The site on this YdhG-like domain-containing protein from Acetobacterium bakii poses a problem of mixed chemistry. Tyrosine rings, a methionine and a proline offer surface to bury, but they lie among lysines and polar loops whose groups give up water at a cost. A binder, here a nanobody, has to accommodate both.

Target sequence: MDKKAIKFESIDEYINQFPNEIQEKLTQLRETIQSAAPQAQEKISYQMPTFYFHGNLVHFAAYKNHIGFYPTPAGIEKFHKQLTAYKHAKGSIQFPMDEPLPLDLIAEMVRARIVENERKASYKKNKE

Starting nanobody: QVQLVETGGGLVQPGGSLKLSCAASGSFSILPSMGWYRQAPGKQRELVATMYISYLTYSEDSVKGRFTISRDNAKNTVYLQMNSLKPEDTAVYYCNAESLFDDGKEYWGQGTQVTVSS

Predicted starting complex, target first:
């Protein structure tokens, strides 16, 4: 038994483990994030797809009945009114697997995350 | 700030069982990983088992089949069911968690002693 068989080194590897229907939905999500954050780097953190731009930008993962999206607590709070249809908590949103992803909303949240990470990076640089 | 509190350690005979529990409390958004490390006298601390928020798990070879990690997300609690205990499992067992969005901060419990003696 390979004790490291669940180690993903890329988002491609992560997506490839799922049935085709789920792969299509995860690819939709990945491409939407890529379009909204063209300068972001893809990586894996905590065995989850991660986009990085001046820090971790967003994460996502597939579960049995939903896709988890992790745009930070601040990202959730900023879009609170648009998220009333979704189960969400501090830092997480659940998008039902049997419903279309709200791709325009996801793109807006990603763009807001870019602005916030840029602001934090600029503040950190000036403080140092 | 995350506080981790371990319970369930103790003295047990070889072949016995213990269940460790670690509850997380405090101010945090998400704990994407929670798990257990152990440190025997004179040895380096080593990873025993980890459970990720995606429910993927990892276990060290010497404990596979004997130890089972599980997680109660509602209680922010991770468990380690330890069966078929051996003297070489004697160690201080530490809970570990990582916080998402806090610059990758790791948090550690105070540890709970597990002693397996014949």
């Amino acid at each position: 038994m390979d004790k490291k068989a669940i180690k993903f080194e890329s988002i491609d590897e992560y997506i490839n483990q799922f049935p085709n229907e789920i792969q299509e939905k995860l690819t939709q999500l990945r491409e939407t994030i890529q379009s909204a954050a063209p300068q972001a780097q893809e990586k894996i953190s905590y065995q989850m797809p991660t986009f990085y731009f001046h820090g971790n930008l967003v994460h996502f993962a597939a579960y049995k009945n939903h896709i988890g999206f992790y745009p930070t607590p601040a990202g959730i709070e900023k879009f609170h009114k648009q998220l009333t249809a979704y189960k969400h908590a501090k830092g997480s949103i659940q998008f039902p697997m049997d419903e279309p992803l709200p791709l325009d909303l996801i793109a807006e949240m990603v763009r807001a995350r870019i602005v916030e990470n840029e602001r934090k990076a600029s503040y950190k640089k000036n403080k140092e | 700030q995350v506080q981790l509190v371990e319970t369930g350690g103790g003295l047990v005979q070889p072949g016995g069982s213990l269940k460790l529990s670690c509850a997380a409390s405090g101010s945090f958004s998400i704990l994407p990983s929670m798990g257990w490390y152990r440190q025997a006298p004179g040895k380096q601390r080593e990873l025993v088992a980890t459970m990720y928020i995606s429910y993927l798990t990892y276990s060290e070879d010497s404990v596979k089949g004997r130890f089972t990690i599980s997680r109660d997300n509602a209680k922010n609690t991770v468990y380690l069911q330890m069966n078929s205990l051996k003297p070489e499992d004697t160690a201080v067992y530490y809970c570990n968690a990582e916080s998402l969005f806090d610059d990758g901060k790791e948090y550690w419990g105070q540890g709970t002693q597990v002693t397996v003696s014949s």

All structures and changes in binding described here are computed predictions, not experimental observations. Residues are numbered sequentially along each chain, without an antibody numbering scheme.

At the start, the binder's CDR1 lies against target Tyr70, Pro73, Gly91 and Ser92, its CDR2 against Gln47, Met48 and Tyr63, and its CDR3 against His59, Tyr70, Thr72 and Pro73. All three loops meet target Tyr46. Each variant is compared with the baseline, the best design up to that point.

## Variant 1: positions 99 and 103

S99D/D103E, in CDR3, gives a better predicted binder. Binder Asp103 has no lasting contact, whereas the longer Glu103 reaches target Asn56 and hydrogen-bonds to it. Position 99 only grazes target Tyr46 as either serine or aspartate. Nearby, binder Glu98 gains a hydrogen bond to Tyr46, and binder Leu100 meets target Met48. Glutamate's reach may help, but the two edits cannot be credited separately. Both are carried forward.

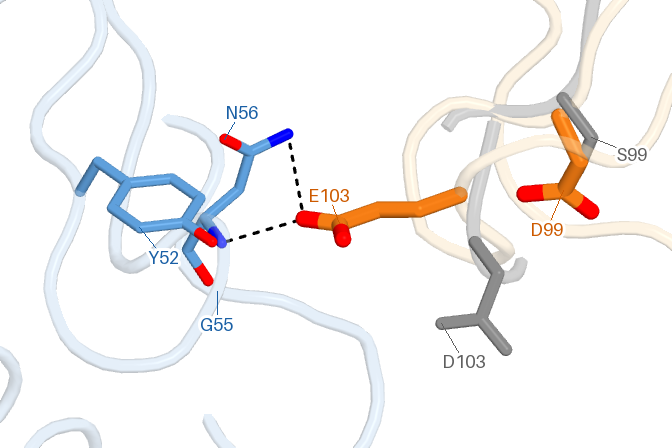
D103E and S99D near target Tyr52, Gly55 and Asn56, with old side chains gray, new ones orange and target residues blue. Here and below, any dashes link polar atoms that lie close in one sampled model; only those that persist from model to model count as bonds in the text.

## Variant 2: positions 29 and 58

With S29E/Y58D, predicted affinity is lower. In CDR1, Glu29 rests against target Lys90 as serine does, forming no salt bridge. In CDR2, Asp58 keeps the contact with target Ala5 and adds a hydrogen bond to its backbone, while binder Phe101 loses target Tyr70. The new charges may cost more in lost hydration than they recover, though either edit could be responsible. Neither is kept.

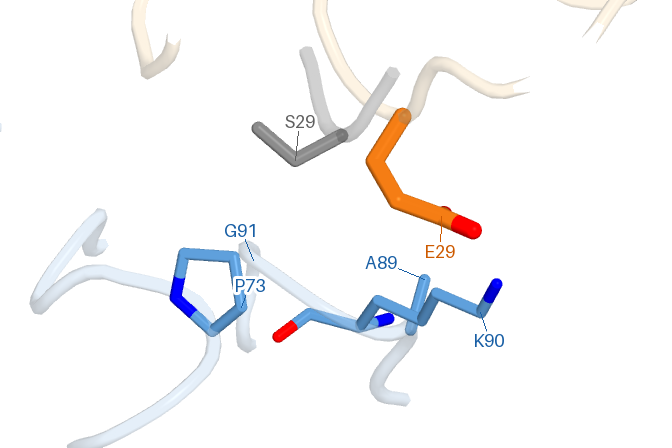
S29E beside target Pro73, Ala89, Lys90 and Gly91.

## Variant 3: position 54

S54T raises predicted affinity and enters the baseline. Serine at this CDR2 position only brushes target Tyr63; threonine sits against target Met48. Its added methyl group suits the nonpolar side chain of methionine, and since no other contacts change, this small gain in packing is the likely cause.

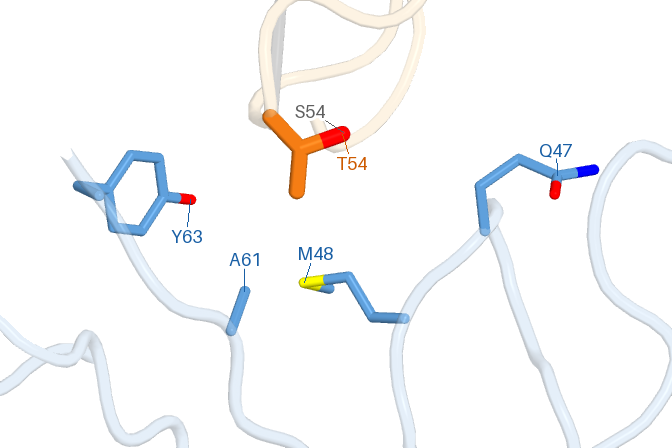
S54T among target Gln47, Met48, Ala61 and Tyr63.

## Variant 4: a ring at position 54

T54Y makes a poorer predicted binder. The ring extends to target Tyr14 and Ala61, but both it and the neighboring binder Ile53 lose touch with target Met48. The more distant contacts apparently do not repay the loss of close packing on the methionine, and Thr54 stays.

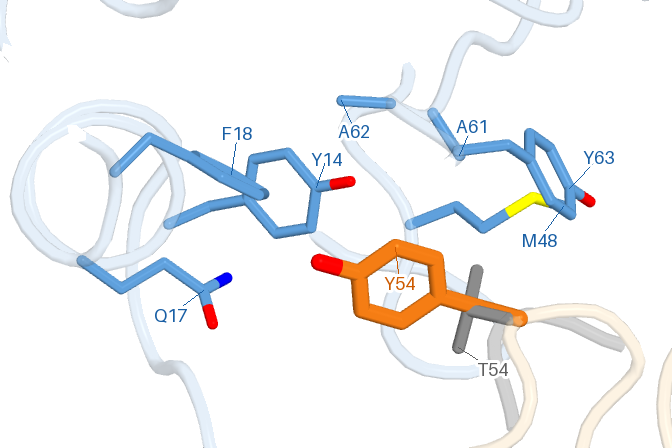
T54Y with target residues including Tyr14, Met48, Ala61 and Tyr63.

## Variant 5: positions 32 and 58

Predicted affinity is higher for P32G/Y58L. Gly32 gives up most of proline's contact with target Tyr46, and position 58 moves from target Lys4 and Ala5 to Met1 and Lys3. The backbones of binder Phe28 and Asp99 gain hydrogen bonds to target Lys90 and Tyr46, respectively, and binder Ser29 shifts from Lys90 to target Pro73. Glycine may let CDR1 settle differently, and leucine may suit the aliphatic parts of the target's N-terminus. Their shares are unknown, and both are retained.

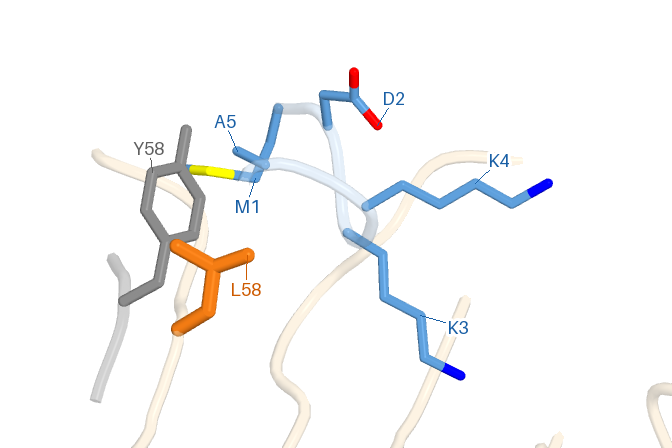
Y58L alongside the target segment from Met1 to Ala5.

## Variant 6: position 96

N96D leaves predicted affinity essentially unchanged. At the base of CDR3, a hydrogen bond to target Lys3 becomes a salt bridge. The added attraction may be offset by the greater cost of taking a charged group out of water. The baseline keeps Asn96.

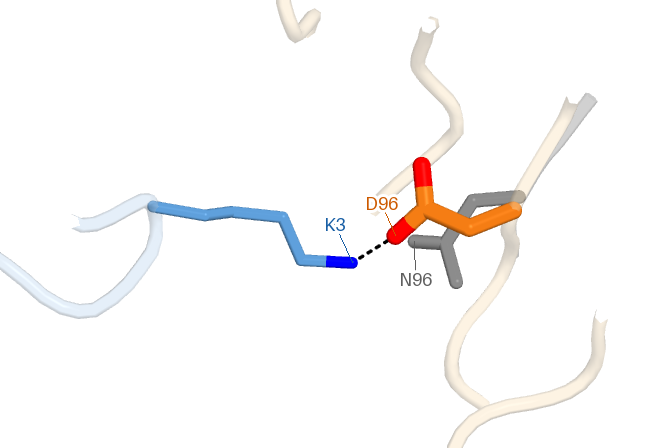
N96D next to target Lys3.

## Variant 7: position 28

The CDR1 edit F28N lowers predicted affinity. The backbone of Phe28 hydrogen-bonds to target Lys90, whereas Asn28 makes only glancing contact with Lys90 and Pro73. Binder Ser29 and Ile30 also lose target Pro73 and Tyr70, respectively, and binder Glu98 loses its hydrogen bond to target Tyr46. The ring may therefore act indirectly, by supporting the loop's shape. Phe28 remains.

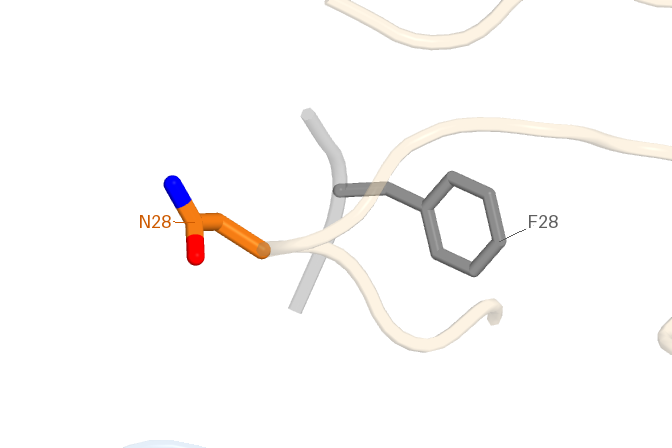
F28N, with the old binder laid onto the new pose and no target residue near enough to draw.

## Variant 8: positions 30 and 52

I30M/Y52L is a much poorer predicted binder and is set aside. Met30 keeps isoleucine's contacts with target Tyr70 and Gly91 and adds Pro73. Binder Leu52 still lies against target Tyr46 and Gln47, but lacks tyrosine's hydrogen bond to the backbone of target Lys3. Binder Leu47, Thr50 and Leu58 all lose Lys3 too. This suggests a loosened hold on the target's N-terminus, although a penalty from methionine cannot be excluded.

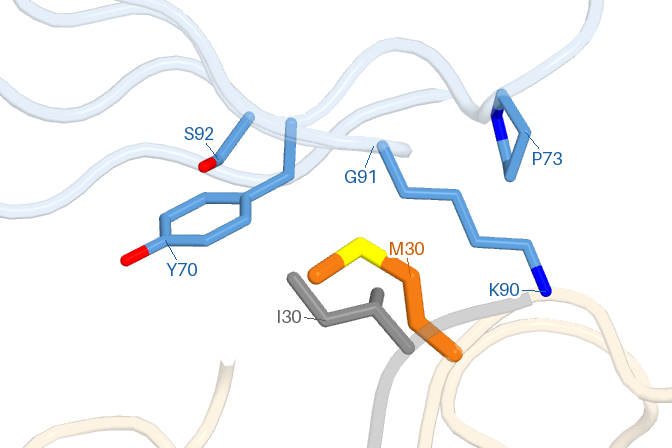
I30M near target Tyr70, Pro73, Lys90, Gly91 and Ser92.

## Variant 9: position 29

S29D yields a better predicted binder. Where serine simply touches target Pro73, aspartate nestles against Ala89, Gly91 and Ser92, hydrogen-bonding to the backbone of Lys90, Gly91 and Ser92 and to the Ser92 side chain. Consecutive backbone amides are a classic site for a carboxylate. This network appears to outweigh the loss of binder Phe28's hydrogen bond and of binder Ile30's packing on target Tyr70 and Gly91. Glutamate forms no such network in variant 2, perhaps because of its length or the different background. Asp29 joins the baseline.

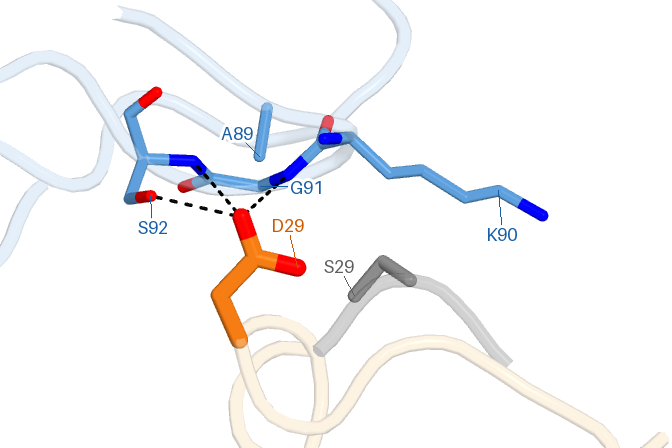
S29D at target Ala89, Lys90, Gly91 and Ser92, with the old binder laid onto the new pose.

## Variant 10: position 99

With D99N, predicted affinity is far lower. Both residues make the same backbone hydrogen bond to target Tyr46, so local contacts do not explain the drop. Farther off, binder Asp29 loses target Ala89 and its bonds to the Lys90 and Gly91 backbone. The charge at 99 may help position the binder's loops or attract the lysine-rich target from a distance. Asp99 is kept.

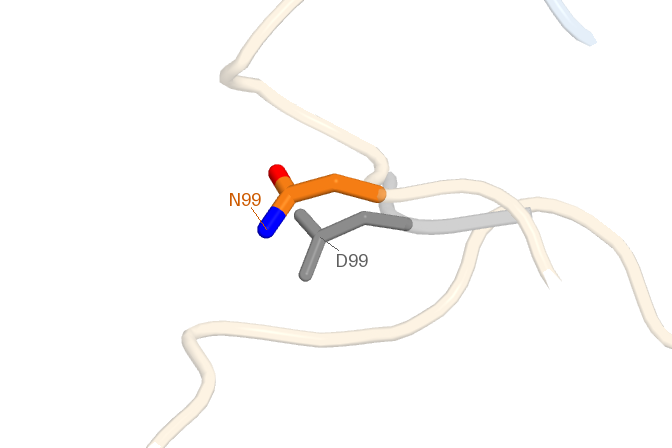
D99N, with no target residue close enough to be shown.

## Variant 11: position 55

Y55L is neither a better nor a poorer predicted binder. Tyrosine at this CDR2 position leans on target Tyr63, while leucine finds no consistent partner. The contact between the rings thus seems to contribute little. The baseline continues with Tyr55.

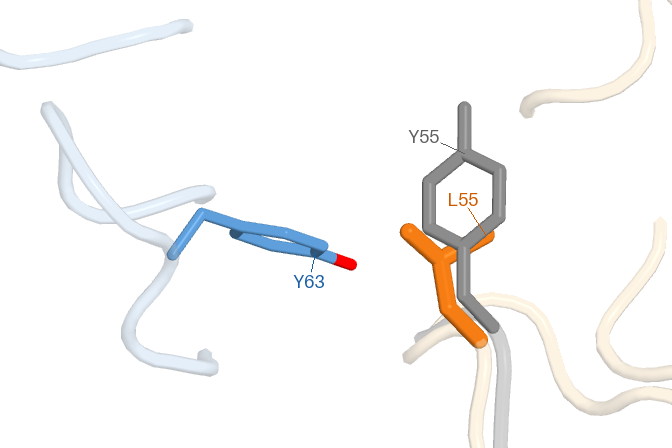
Y55L beside target Tyr63.

## Variant 12: valine at position 54

T54V has about the same predicted affinity as the baseline. Valine preserves the contact with target Met48 and adds Gln47 and Tyr63, and binder Glu98 gains a hydrogen bond to target Tyr46, all without net benefit. Because valine resembles threonine in shape, compact branching appears to matter more here than the hydroxyl. Thr54 is retained.

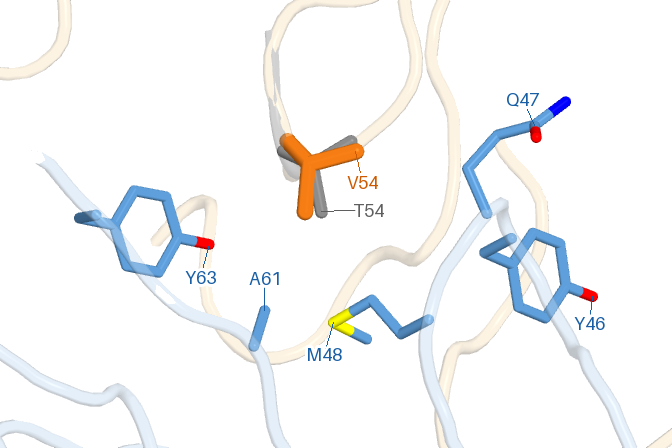
T54V among target Tyr46, Gln47, Met48, Ala61 and Tyr63.

## Variant 13: position 100

L100H, in CDR3, produces a far poorer predicted binder. Leucine fits among target Tyr46, Met48, His59 and Tyr70. Histidine loses Tyr70, and its backbone hydrogen bond switches from His59 to target Asn56. Binder Phe101 also leaves target Pro73, and binder Asp29 loses part of its network. A flat, polar ring probably fits this largely nonpolar cluster badly, and Leu100 stays.

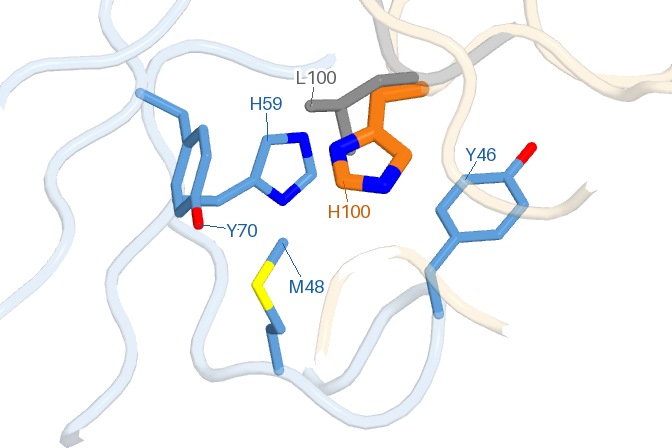
L100H surrounded by target Tyr46, Met48, His59 and Tyr70.

## Variant 14: positions 32 and 56

Predicted affinity falls sharply with G32E/L56I. Ile56 touches the same target residues as leucine, Lys7 and Gln47. Glu32 presses on target Tyr46, which glycine hardly reaches, and CDR1 rearranges: Ile30 regains target Tyr70 and Gly91, while Asp29 loses its bonds to the target backbone at Lys90 and Gly91. Position 32 is the likelier cause, but this pair does not isolate it. Both edits are dropped.

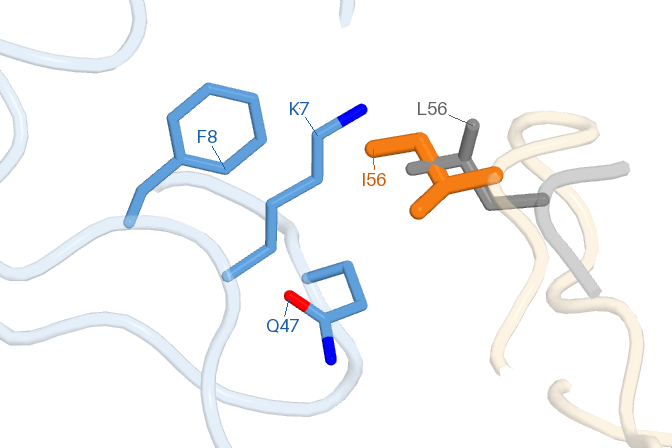
L56I near target Lys7, Phe8 and Gln47.

## Variant 15: serines at positions 29 and 54

D29S/T54S, which restores two starting residues, gives much lower predicted affinity. Ser29 returns to target Pro73, abandoning the hydrogen bonds to Lys90, Gly91 and Ser92, and Ser54 loses target Met48. Binder Phe28 recovers its backbone bond to Lys90, evidently without making up the difference. The result agrees with the separate gains in variants 3 and 9, and the baseline stands.

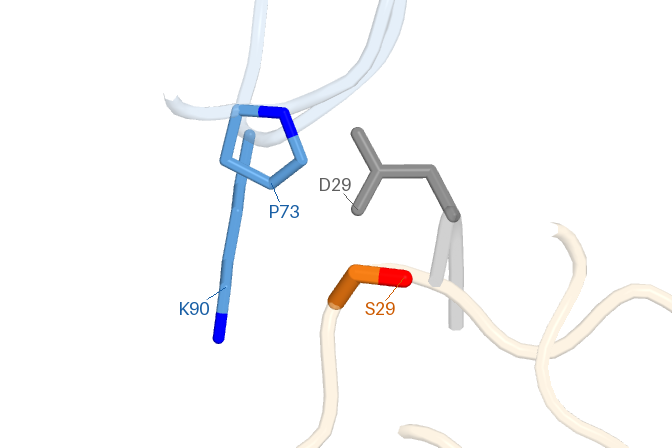
D29S near target Pro73 and Lys90, with the old binder superimposed on the new pose.

## Variant 16: position 32

G32L is a much poorer predicted binder. Leucine makes fuller contact with target Tyr46 than glycine does, but binder Asp29 loses its packing on target Ala89 and Gly91 and its bond to the Ser92 backbone. This single edit echoes variant 14, suggesting that bulk at 32 pushes CDR1 out of the arrangement Asp29 needs. Gly32 remains.

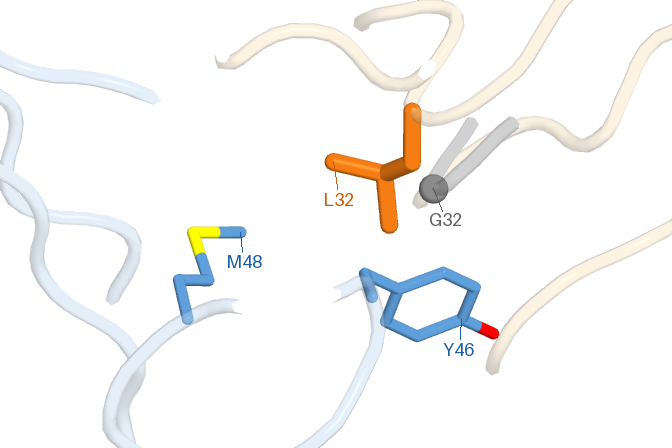
G32L beside target Tyr46 and Met48.

## Variant 17: positions 29 and 54

For D29S/T54N, predicted affinity is lower, and neither edit is adopted. Ser29 again trades the hydrogen-bond network for contact with target Pro73. Asn54 keeps target Met48, adds Tyr63 and hydrogen-bonds to the Gln47 backbone. The decline is smaller than in variant 15, which differs only at 54, so asparagine seems to serve better than serine there. Its standing against threonine is not tested separately.

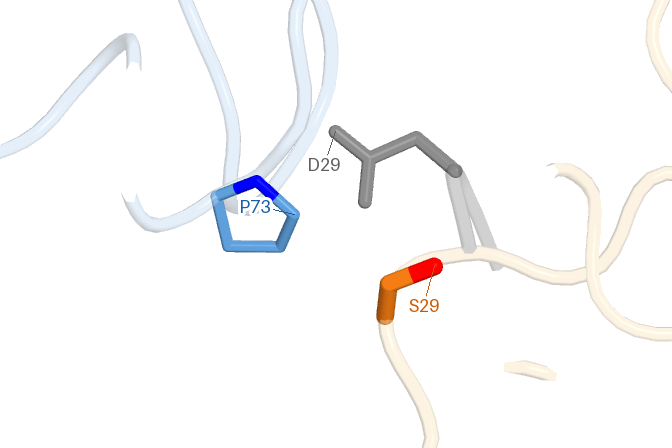
D29S near target Pro73, with the old binder overlaid on the new pose.

## What the site asks of a binder

The best design overall is variant 9, which carries S29D/P32G/S54T/Y58L/S99D/D103E. It is a far better predicted binder than the starting nanobody, and its interface is modelled with confidence.

Final sequence: QVQLVETGGGLVQPGGSLKLSCAASGSFDILGSMGWYRQAPGKQRELVATMYITYLTLSEDSVKGRFTISRDNAKNTVYLQMNSLKPEDTAVYYCNAEDLFDEGKEYWGQGTQVTVSS

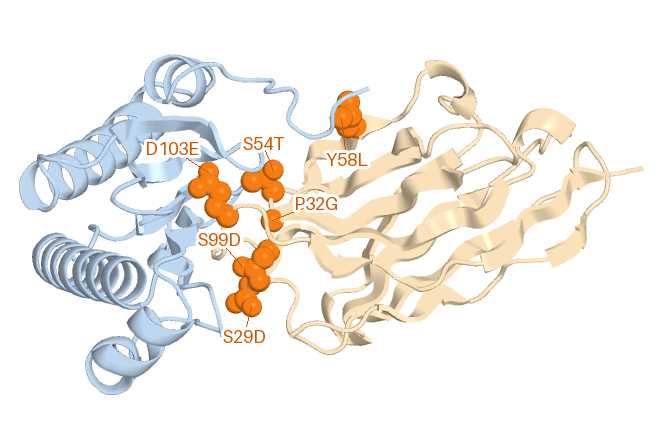
The whole final complex, with the target pale blue, the binder pale orange and side chains that differ from the start as orange spheres.

The predictions favor a closely fitted nonpolar center. Binder Leu100 sits among target Tyr46, Met48, His59 and Tyr70, with binder Phe101 extending the cover to target Pro73. Binder Ile53 and a small branched residue at 54, threonine or valine, rest on Met48.

Around this center they favor polar anchors. An aspartate at binder position 29 engages the target backbone from Lys90 to Ser92, apparently helped by glycine at 32. Target Lys3 is held by binder Ser33, Tyr52, Glu98 and position 96, where asparagine and aspartate do about equally well. Binder Glu103 ends up with a salt bridge to target Lys43 and a hydrogen bond to the target's own Tyr52, though its individual worth is untested. Binder Phe28 and Asp99 are each preferred to asparagine, seemingly for indirect reasons, while position 55 can spare its ring.

The predictions disfavor bulk at binder position 32, serine or tyrosine at 54, histidine at 100, loss of the carboxylate at 29 or 99, and the pairs S29E/Y58D and I30M/Y52L. Across these variants, a new local contact seldom raises predicted affinity when it comes at the expense of Met48 packing or the hydrogen bonds to the target's Lys90 loop.